Antibody design against a sterol-binding domain protein

The target is a sterol-binding domain protein: MSNNTLEKLKARFNPEAAKGMNEVFQFHFSDAGSYYLNIQDGTLDVQEGEHDDPSVSLSLTTDTLKGIMSGDINGMTAFMTGKLKATGNVMLATKLTSLFPSE

The starting antibody Fv, with heavy (HC) and light (LC) chains each numbered sequentially: VH: QVQLQQSGPRLVRPSQTLSLTCAISGDSITAAFISWSWIRQSPSRGLEWLGRTFYVERWHNDYAVSVKSRITVNPDTSRNQFTLQLNSVTPEDTALYYCARVDVLKNMIDIWGQGTLVTVSS VL: QSALTQPASVSGSPGQSITISCTGTSSDVERIESVSWYQQHPDKAPKVLLYEVTKRASGVSSRFSGSKSGNTASLTISGLQAEDQADYHCSSLYRGPDIVFGGGTKLTVL

All structures and binding outcomes here come from computation, and none has been measured.

Variant 1. What happens with HC F33A, LC E30R and LC Y94W? Result: the modelled interaction gets much weaker. HC Phe33 originally rests against the target's Met76, Phe79 and Met91, a greasy patch that alanine would cover poorly. The variant has no reliable pose, however, so contacts cannot show which replacement is responsible.

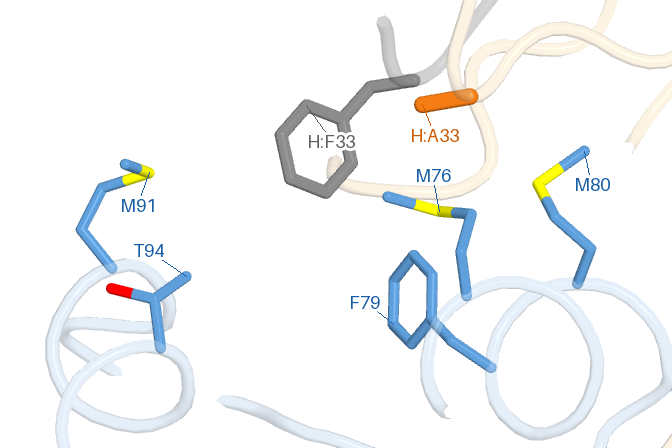
HC F33A near target Met76, Phe79 and Met91, with the old side chain gray, the new one orange and target residues blue. Each close-up shows one of several predicted models, with close polar atoms joined by dashes; the discussion ignores those that don't recur across predictions.

Variant 2. How do HC I34V, V56I and V104Y fare? Result: the set is computed to be unfavorable. HC Ile56 extends its reach from target Met76 to Thr77 and Met80, HC Tyr104 meets target Phe79 and Met80 as valine does, and HC position 34 still grazes Met80. These contacts do not explain the decline.

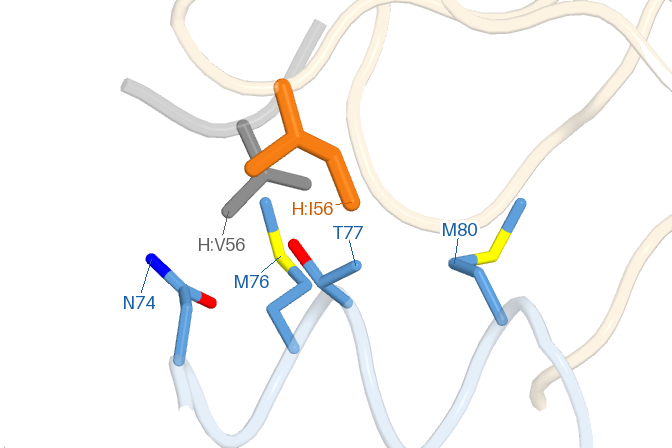
HC V56I beside target Asn74, Met76, Thr77 and Met80.

Variant 3. What about HC F33M with LC R95D and G96T? Result: predicted binding is essentially unchanged, and the starting design remains the baseline. HC Met33 keeps target Met76 and Phe79 but loses Met91, and HC Leu105 slips off Phe79. LC Thr96 settles against target Thr81, perhaps compensating, while LC position 95 has no lasting contact either way.

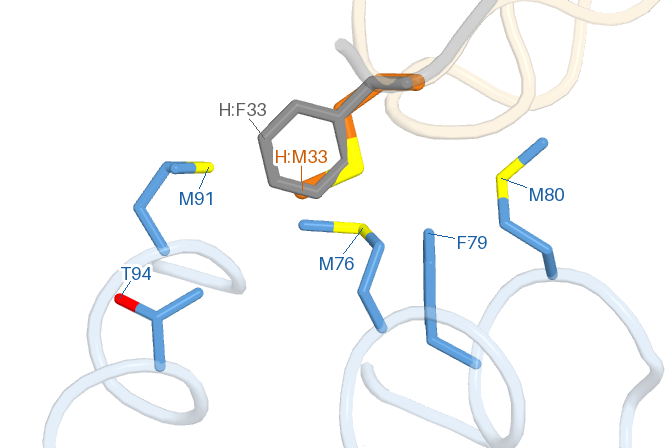
HC F33M beside target Met76, Phe79 and Met91.

Variant 4. What do two tyrosines, LC S34Y and G96Y, do? Result: the modelled interaction gets stronger, making this the baseline. LC Tyr34 reaches Thr87 on a target strand, where serine has no stable contact. LC Tyr96 lies against target Thr81 and Gly82 and hydrogen-bonds to the backbone of Phate79 and Met80. The larger side chains plausibly bridge gaps, outweighing LC Tyr94's lost contact with target Lys85, though neither earns the credit alone.

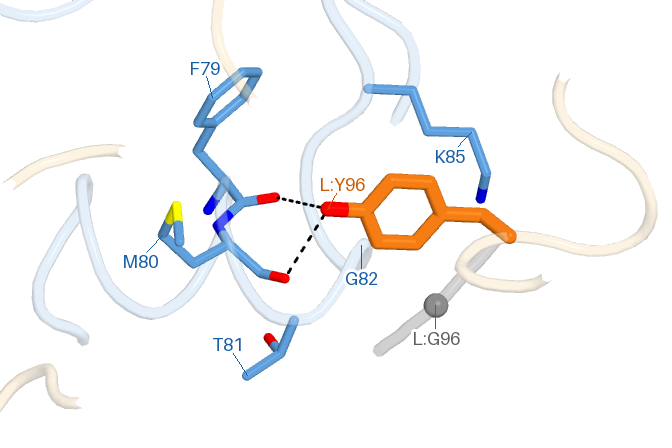
LC G96Y beside target Phe79, Met80, Thr81 and Gly82.

Variant 5. How does the design respond to HC R52H, F54W and V56T? Result: this trio is computed to be highly unfavorable. In the baseline, all three positions meet target Met80, with HC Arg52 hydrogen-bonding to its backbone. Shorter histidine may miss that bond, and threonine brings polarity to a largely nonpolar contact, but without a dependable pose these remain guesses.

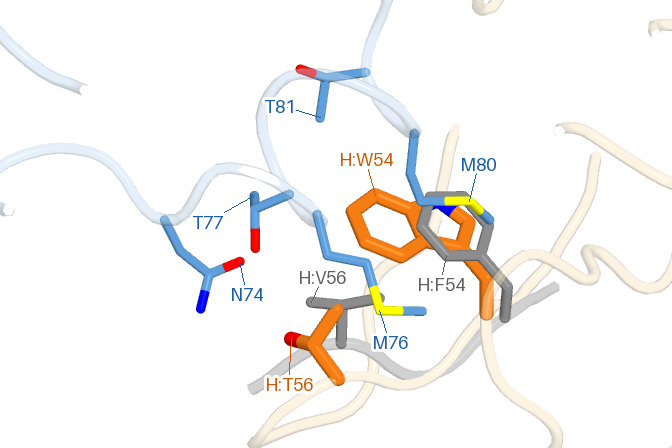
HC V56T and F54W near target Met76, Thr77, Met80 and Thr81.

Variant 6. What follows from HC F54Y and L105V? Result: a much weaker modelled interaction. HC Tyr54 retains target Met80 and Thr81, while HC Val105 keeps Phe79 and Val90 but misses Met91. HC Val56 and Glu57 also lose packing. Either the added hydroxyl or the shortened side chain could be upsetting the fit against the target's helices.

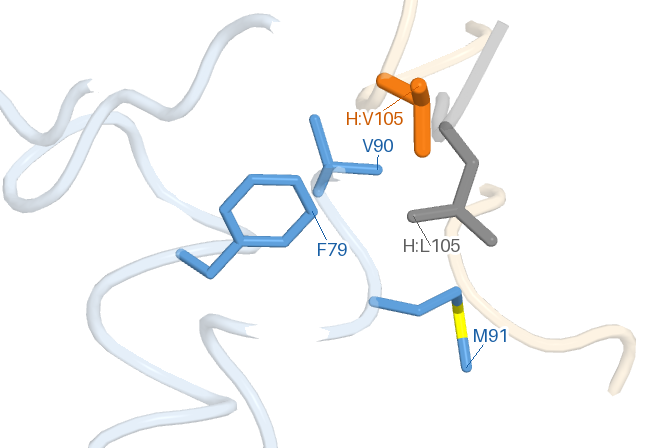
HC L105V beside target Phe79, Val90 and Met91.

Variant 7. And HC F54R, V56Y and V104T? Result: the replacements are computed to be very unfavorable. No trustworthy pose emerges. The old side chains cover target Met76, Phe79 and Met80 between them, so adding charge, bulk and polarity together may disrupt that hydrophobic fit.

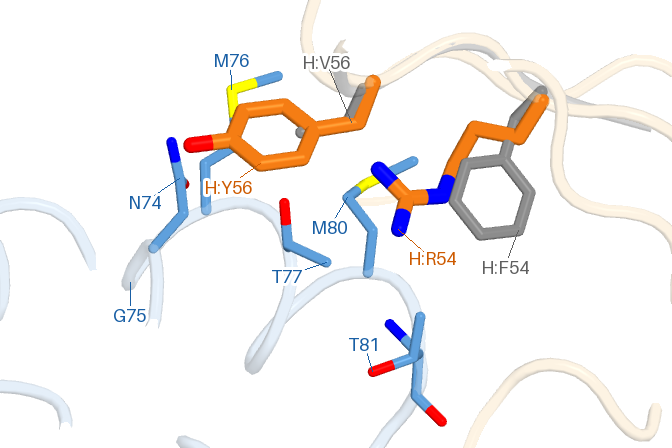
HC V56Y and F54R, laid onto the earlier design's pose, near target Met76, Thr77, Met80 and Thr81.

Variant 8. Where do HC F33P, HC V104D and LC R31K lead? Result: the modelled interaction holds about level, and the baseline stays. HC Pro33 keeps only target Met76, HC Asp104 keeps only Met80, and LC position 31 remains without a steady partner. The contacts do not reveal why losing this packing costs so little.

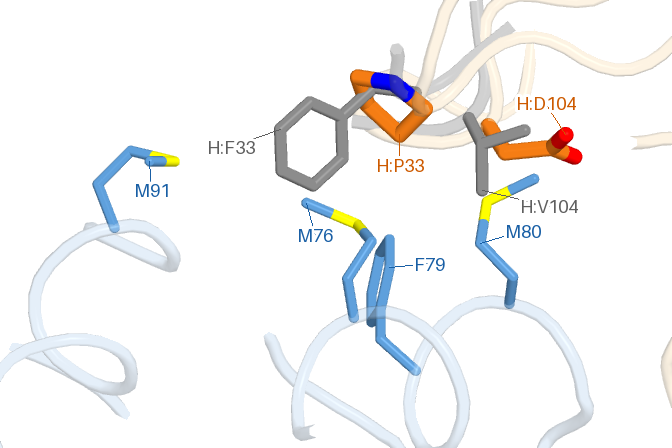
HC F33P and V104D near target Met76, Phe79, Met80 and Met91.

Variant 9. What comes of HC V104K with LC E30R and Y94W? Result: the combination is computed to be favorable and becomes the baseline. HC Lys104 preserves packing against target Phe79 and Met80 and adds a hydrogen bond to the Phe79 backbone, as suits a long hydrocarbon stem tipped with an amine. LC Arg30 gains target His28, and the broad ring of LC Trp94 gains Ser59 and Lys85. Among other shifts, HC Asn107 bonds to the target's Ala86 backbone, so the benefit may be shared. Both LC replacements also appear in variant 1, casting suspicion on HC F33A there, although the backgrounds differ.

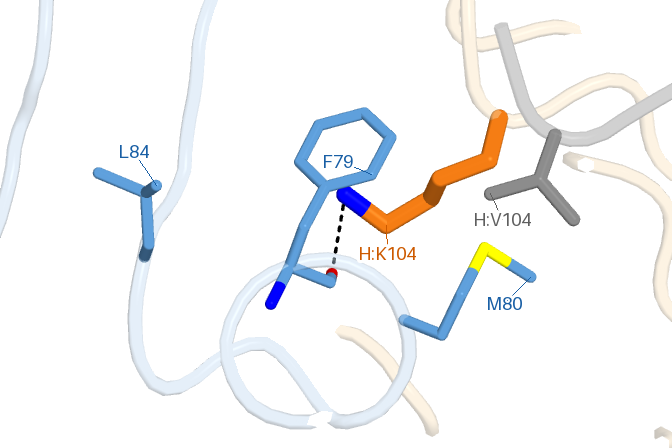
HC V104K beside target Phe79, Met80 and Leu84.

Variant 10. How do HC I34L, LC Y34V and LC W94Y compare? Result: the modelled interaction weakens. LC Tyr34 spans target Lys85 to Thr87 and hydrogen-bonds to the Ala86 backbone, whereas valine only brushes Thr87. LC Tyr94 loses target Ser59 and scarcely reaches Lys85. With HC position 34 still peripheral, reduced coverage of the target's strands is a likely cause.

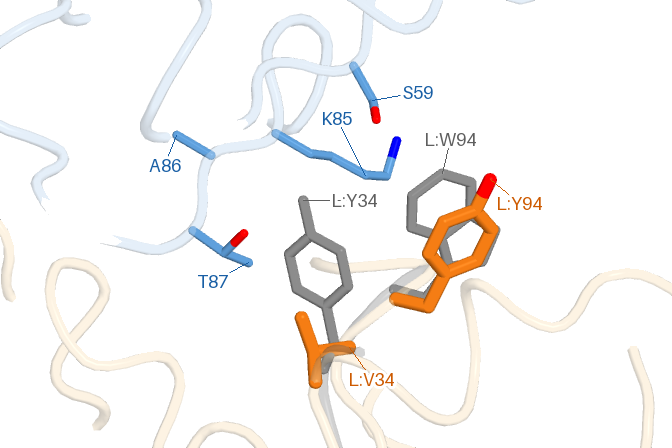
LC Y34V and W94Y near target Ser59, Lys85, Ala86 and Thr87.

Variant 11. What if HC K104T is paired with LC Y96A? Result: the pair is computed to be strongly unfavorable. HC Thr104 still meets target Phe79 and Met80 but lacks lysine's charge and backbone bond. LC Tyr96 only skims the target in this baseline, as does alanine. Such modest contact changes do not fully explain so large a drop.

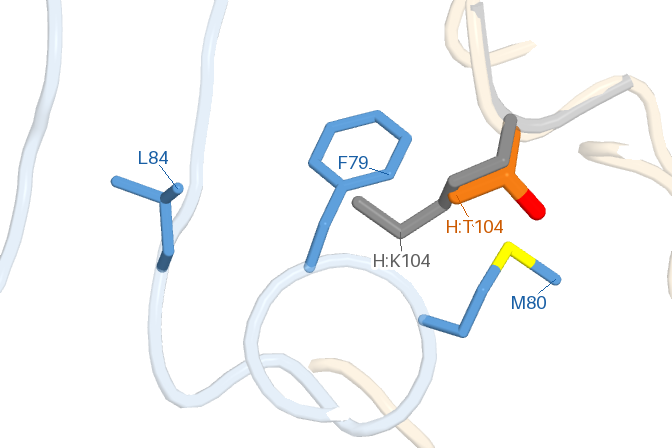
HC K104T beside target Phe79, Met80 and Leu84.

Variant 12. What is the effect of HC K104L with LC Y34L and Y96G? Result: the modelled interaction becomes far weaker. HC Leu104 loses target Phe79, LC Leu34 hardly reaches Thr87, and LC position 96 stays marginal. HC Asn107 and LC Glu52 also lose their bonds to the target backbone at Ala86 and Gly88, suggesting that this whole stretch is held more loosely.

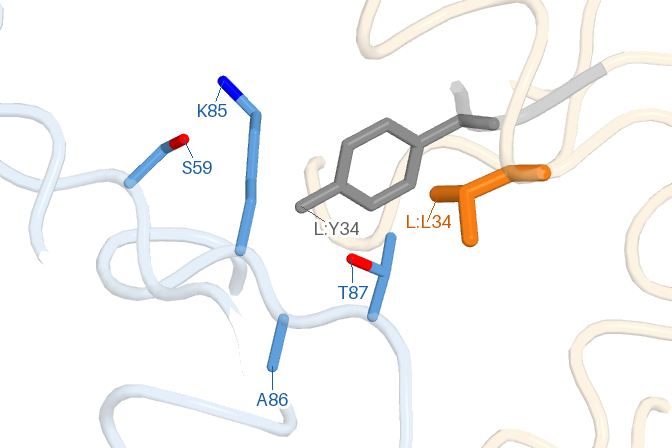
LC Y34L beside target Ser59, Lys85, Ala86 and Thr87.

Variant 13. How about HC K104H with LC Y34P and W94Y? Result: these are computed to be unfavorable. HC His104 keeps its packing without the backbone bond, while LC Pro34 and Tyr94 make no lasting contact. LC Tyr96 gains a bond to the target's Met80 backbone, apparently too little to offset the lost strand contacts.

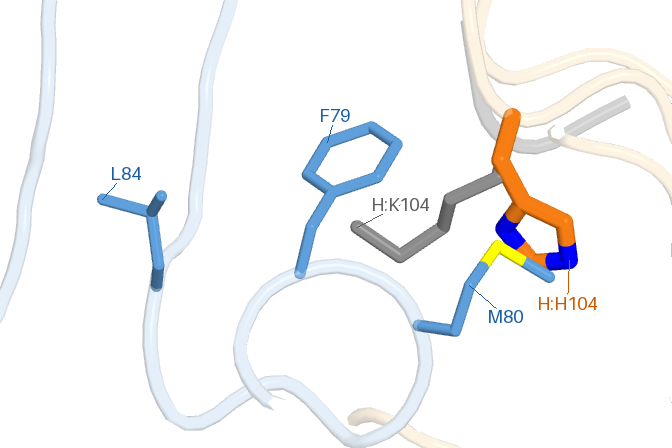
HC K104H beside target Phe79, Met80 and Leu84.

Variant 14. What do LC E33Y, Y96S and P97Q bring? Result: the modelled interaction weakens sharply. All three original residues touch the target only lightly, around Thr81 and Thr87, and their replacements add no firm contact. HC Lys104 loses its bond to target Phe79. Removing proline might loosen the LC loop, but the contacts leave the cause open.

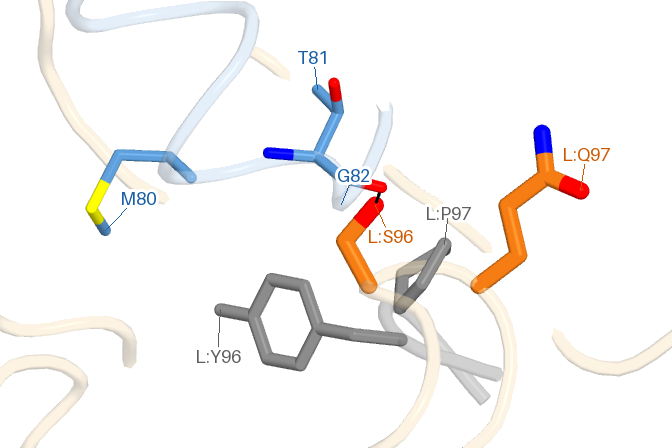
LC Y96S and P97Q near target Met80, Thr81 and Gly82, with the old binder laid onto the new pose.

Variant 15. What happens with LC R31I, V53A and Y96G? Result: the set is computed to be favorable and is carried forward as the baseline. LC positions 31 and 53 have no steady target contact before or after, and LC Gly96 merely grazes target Lys85. Any benefit may be indirect, perhaps through loop shape. HC Lys104 loses its backbone bond here too, so that loss alone is a poor explanation for earlier declines.

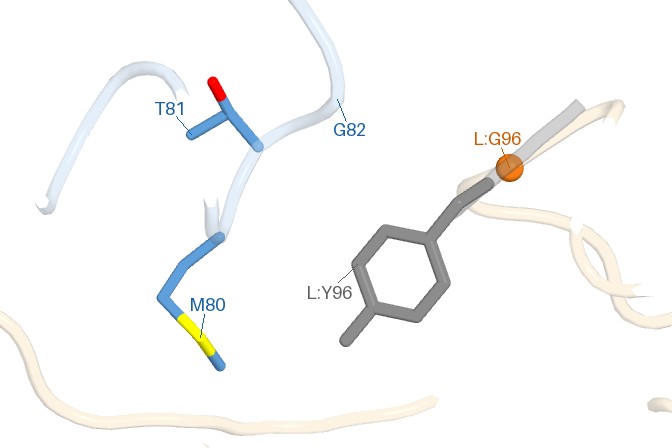
LC Y96G beside target Met80, Thr81 and Gly82.

Variant 16. How do HC S35W, HC L105A and LC W94D turn out? Result: the modelled interaction gets weaker. HC Trp35 gains packing and a backbone bond at target Met80, but HC Ala105 barely reaches Phe79 and Val90. LC Asp94 trades packing against target Ser59 and Lys85 for a bond from its own backbone to Lys85. HC Arg52 and LC Tyr34 lose their hydrogen bonds, and together the losses seem to outweigh the gains.

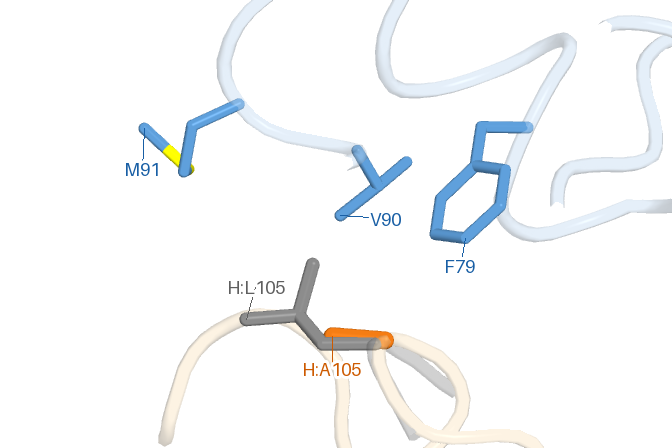
HC L105A beside target Phe79, Val90 and Met91.

The best design is variant 15, predicted to bind far better than the start. It carries HC V104K and LC E30R, R31I, S34Y, V53A and Y94W, with LC position 96 back at glycine.

Its sequence: VH: QVQLQQSGPRLVRPSQTLSLTCAISGDSITAAFISWSWIRQSPSRGLEWLGRTFYVERWHNDYAVSVKSRITVNPDTSRNQFTLQLNSVTPEDTALYYCARVDKLKNMIDIWGQGTLVTVSS VL: QSALTQPASVSGSPGQSITISCTGTSSDVRIIEYVSWYQQHPDKAPKVLLYEATKRASGVSSRFSGSKSGNTASLTISGLQAEDQADYHCSSLWRGPDIVFGGGTKLTVL

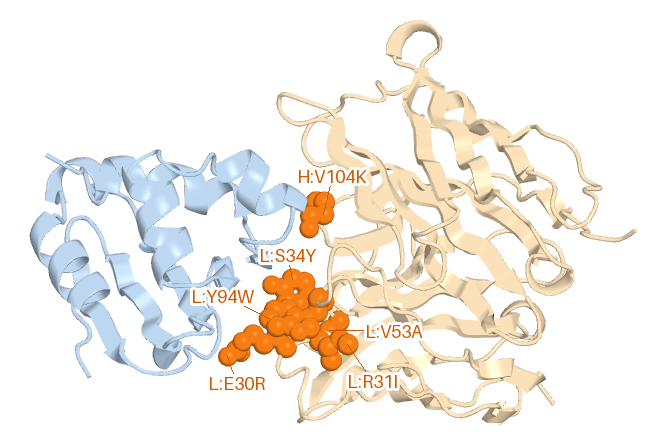
The whole final complex, with the target pale blue, the binder pale orange and side chains that differ from the start as orange spheres.

The predictions favor a binder that covers two neighboring surfaces. On the target's helical patch of Met76, Phe79, Met80 and Val90, they favor hydrophobic HC Phe54, Val56 and Leu105, with HC Arg52 bonding to the backbone and the long stem of HC Lys104 packed alongside. HC Phe33 also sits here, though variants with methionine or proline hold level.

Along the target's strands, they favor large aromatics: LC Tyr34 across Lys85 to Thr87, and LC Trp94 against Ser59 and Lys85. Polar HC Asn107 and LC Glu52 bond to the target backbone, while positively charged LC Arg30 meets target His28 and forms a salt bridge with Glu50.

The predictions discourage shrinking HC Leu105, LC Tyr34 or LC Trp94, and reworking HC positions 52, 54 and 56. Because every variant combines replacements, these preferences for individual positions remain inferences.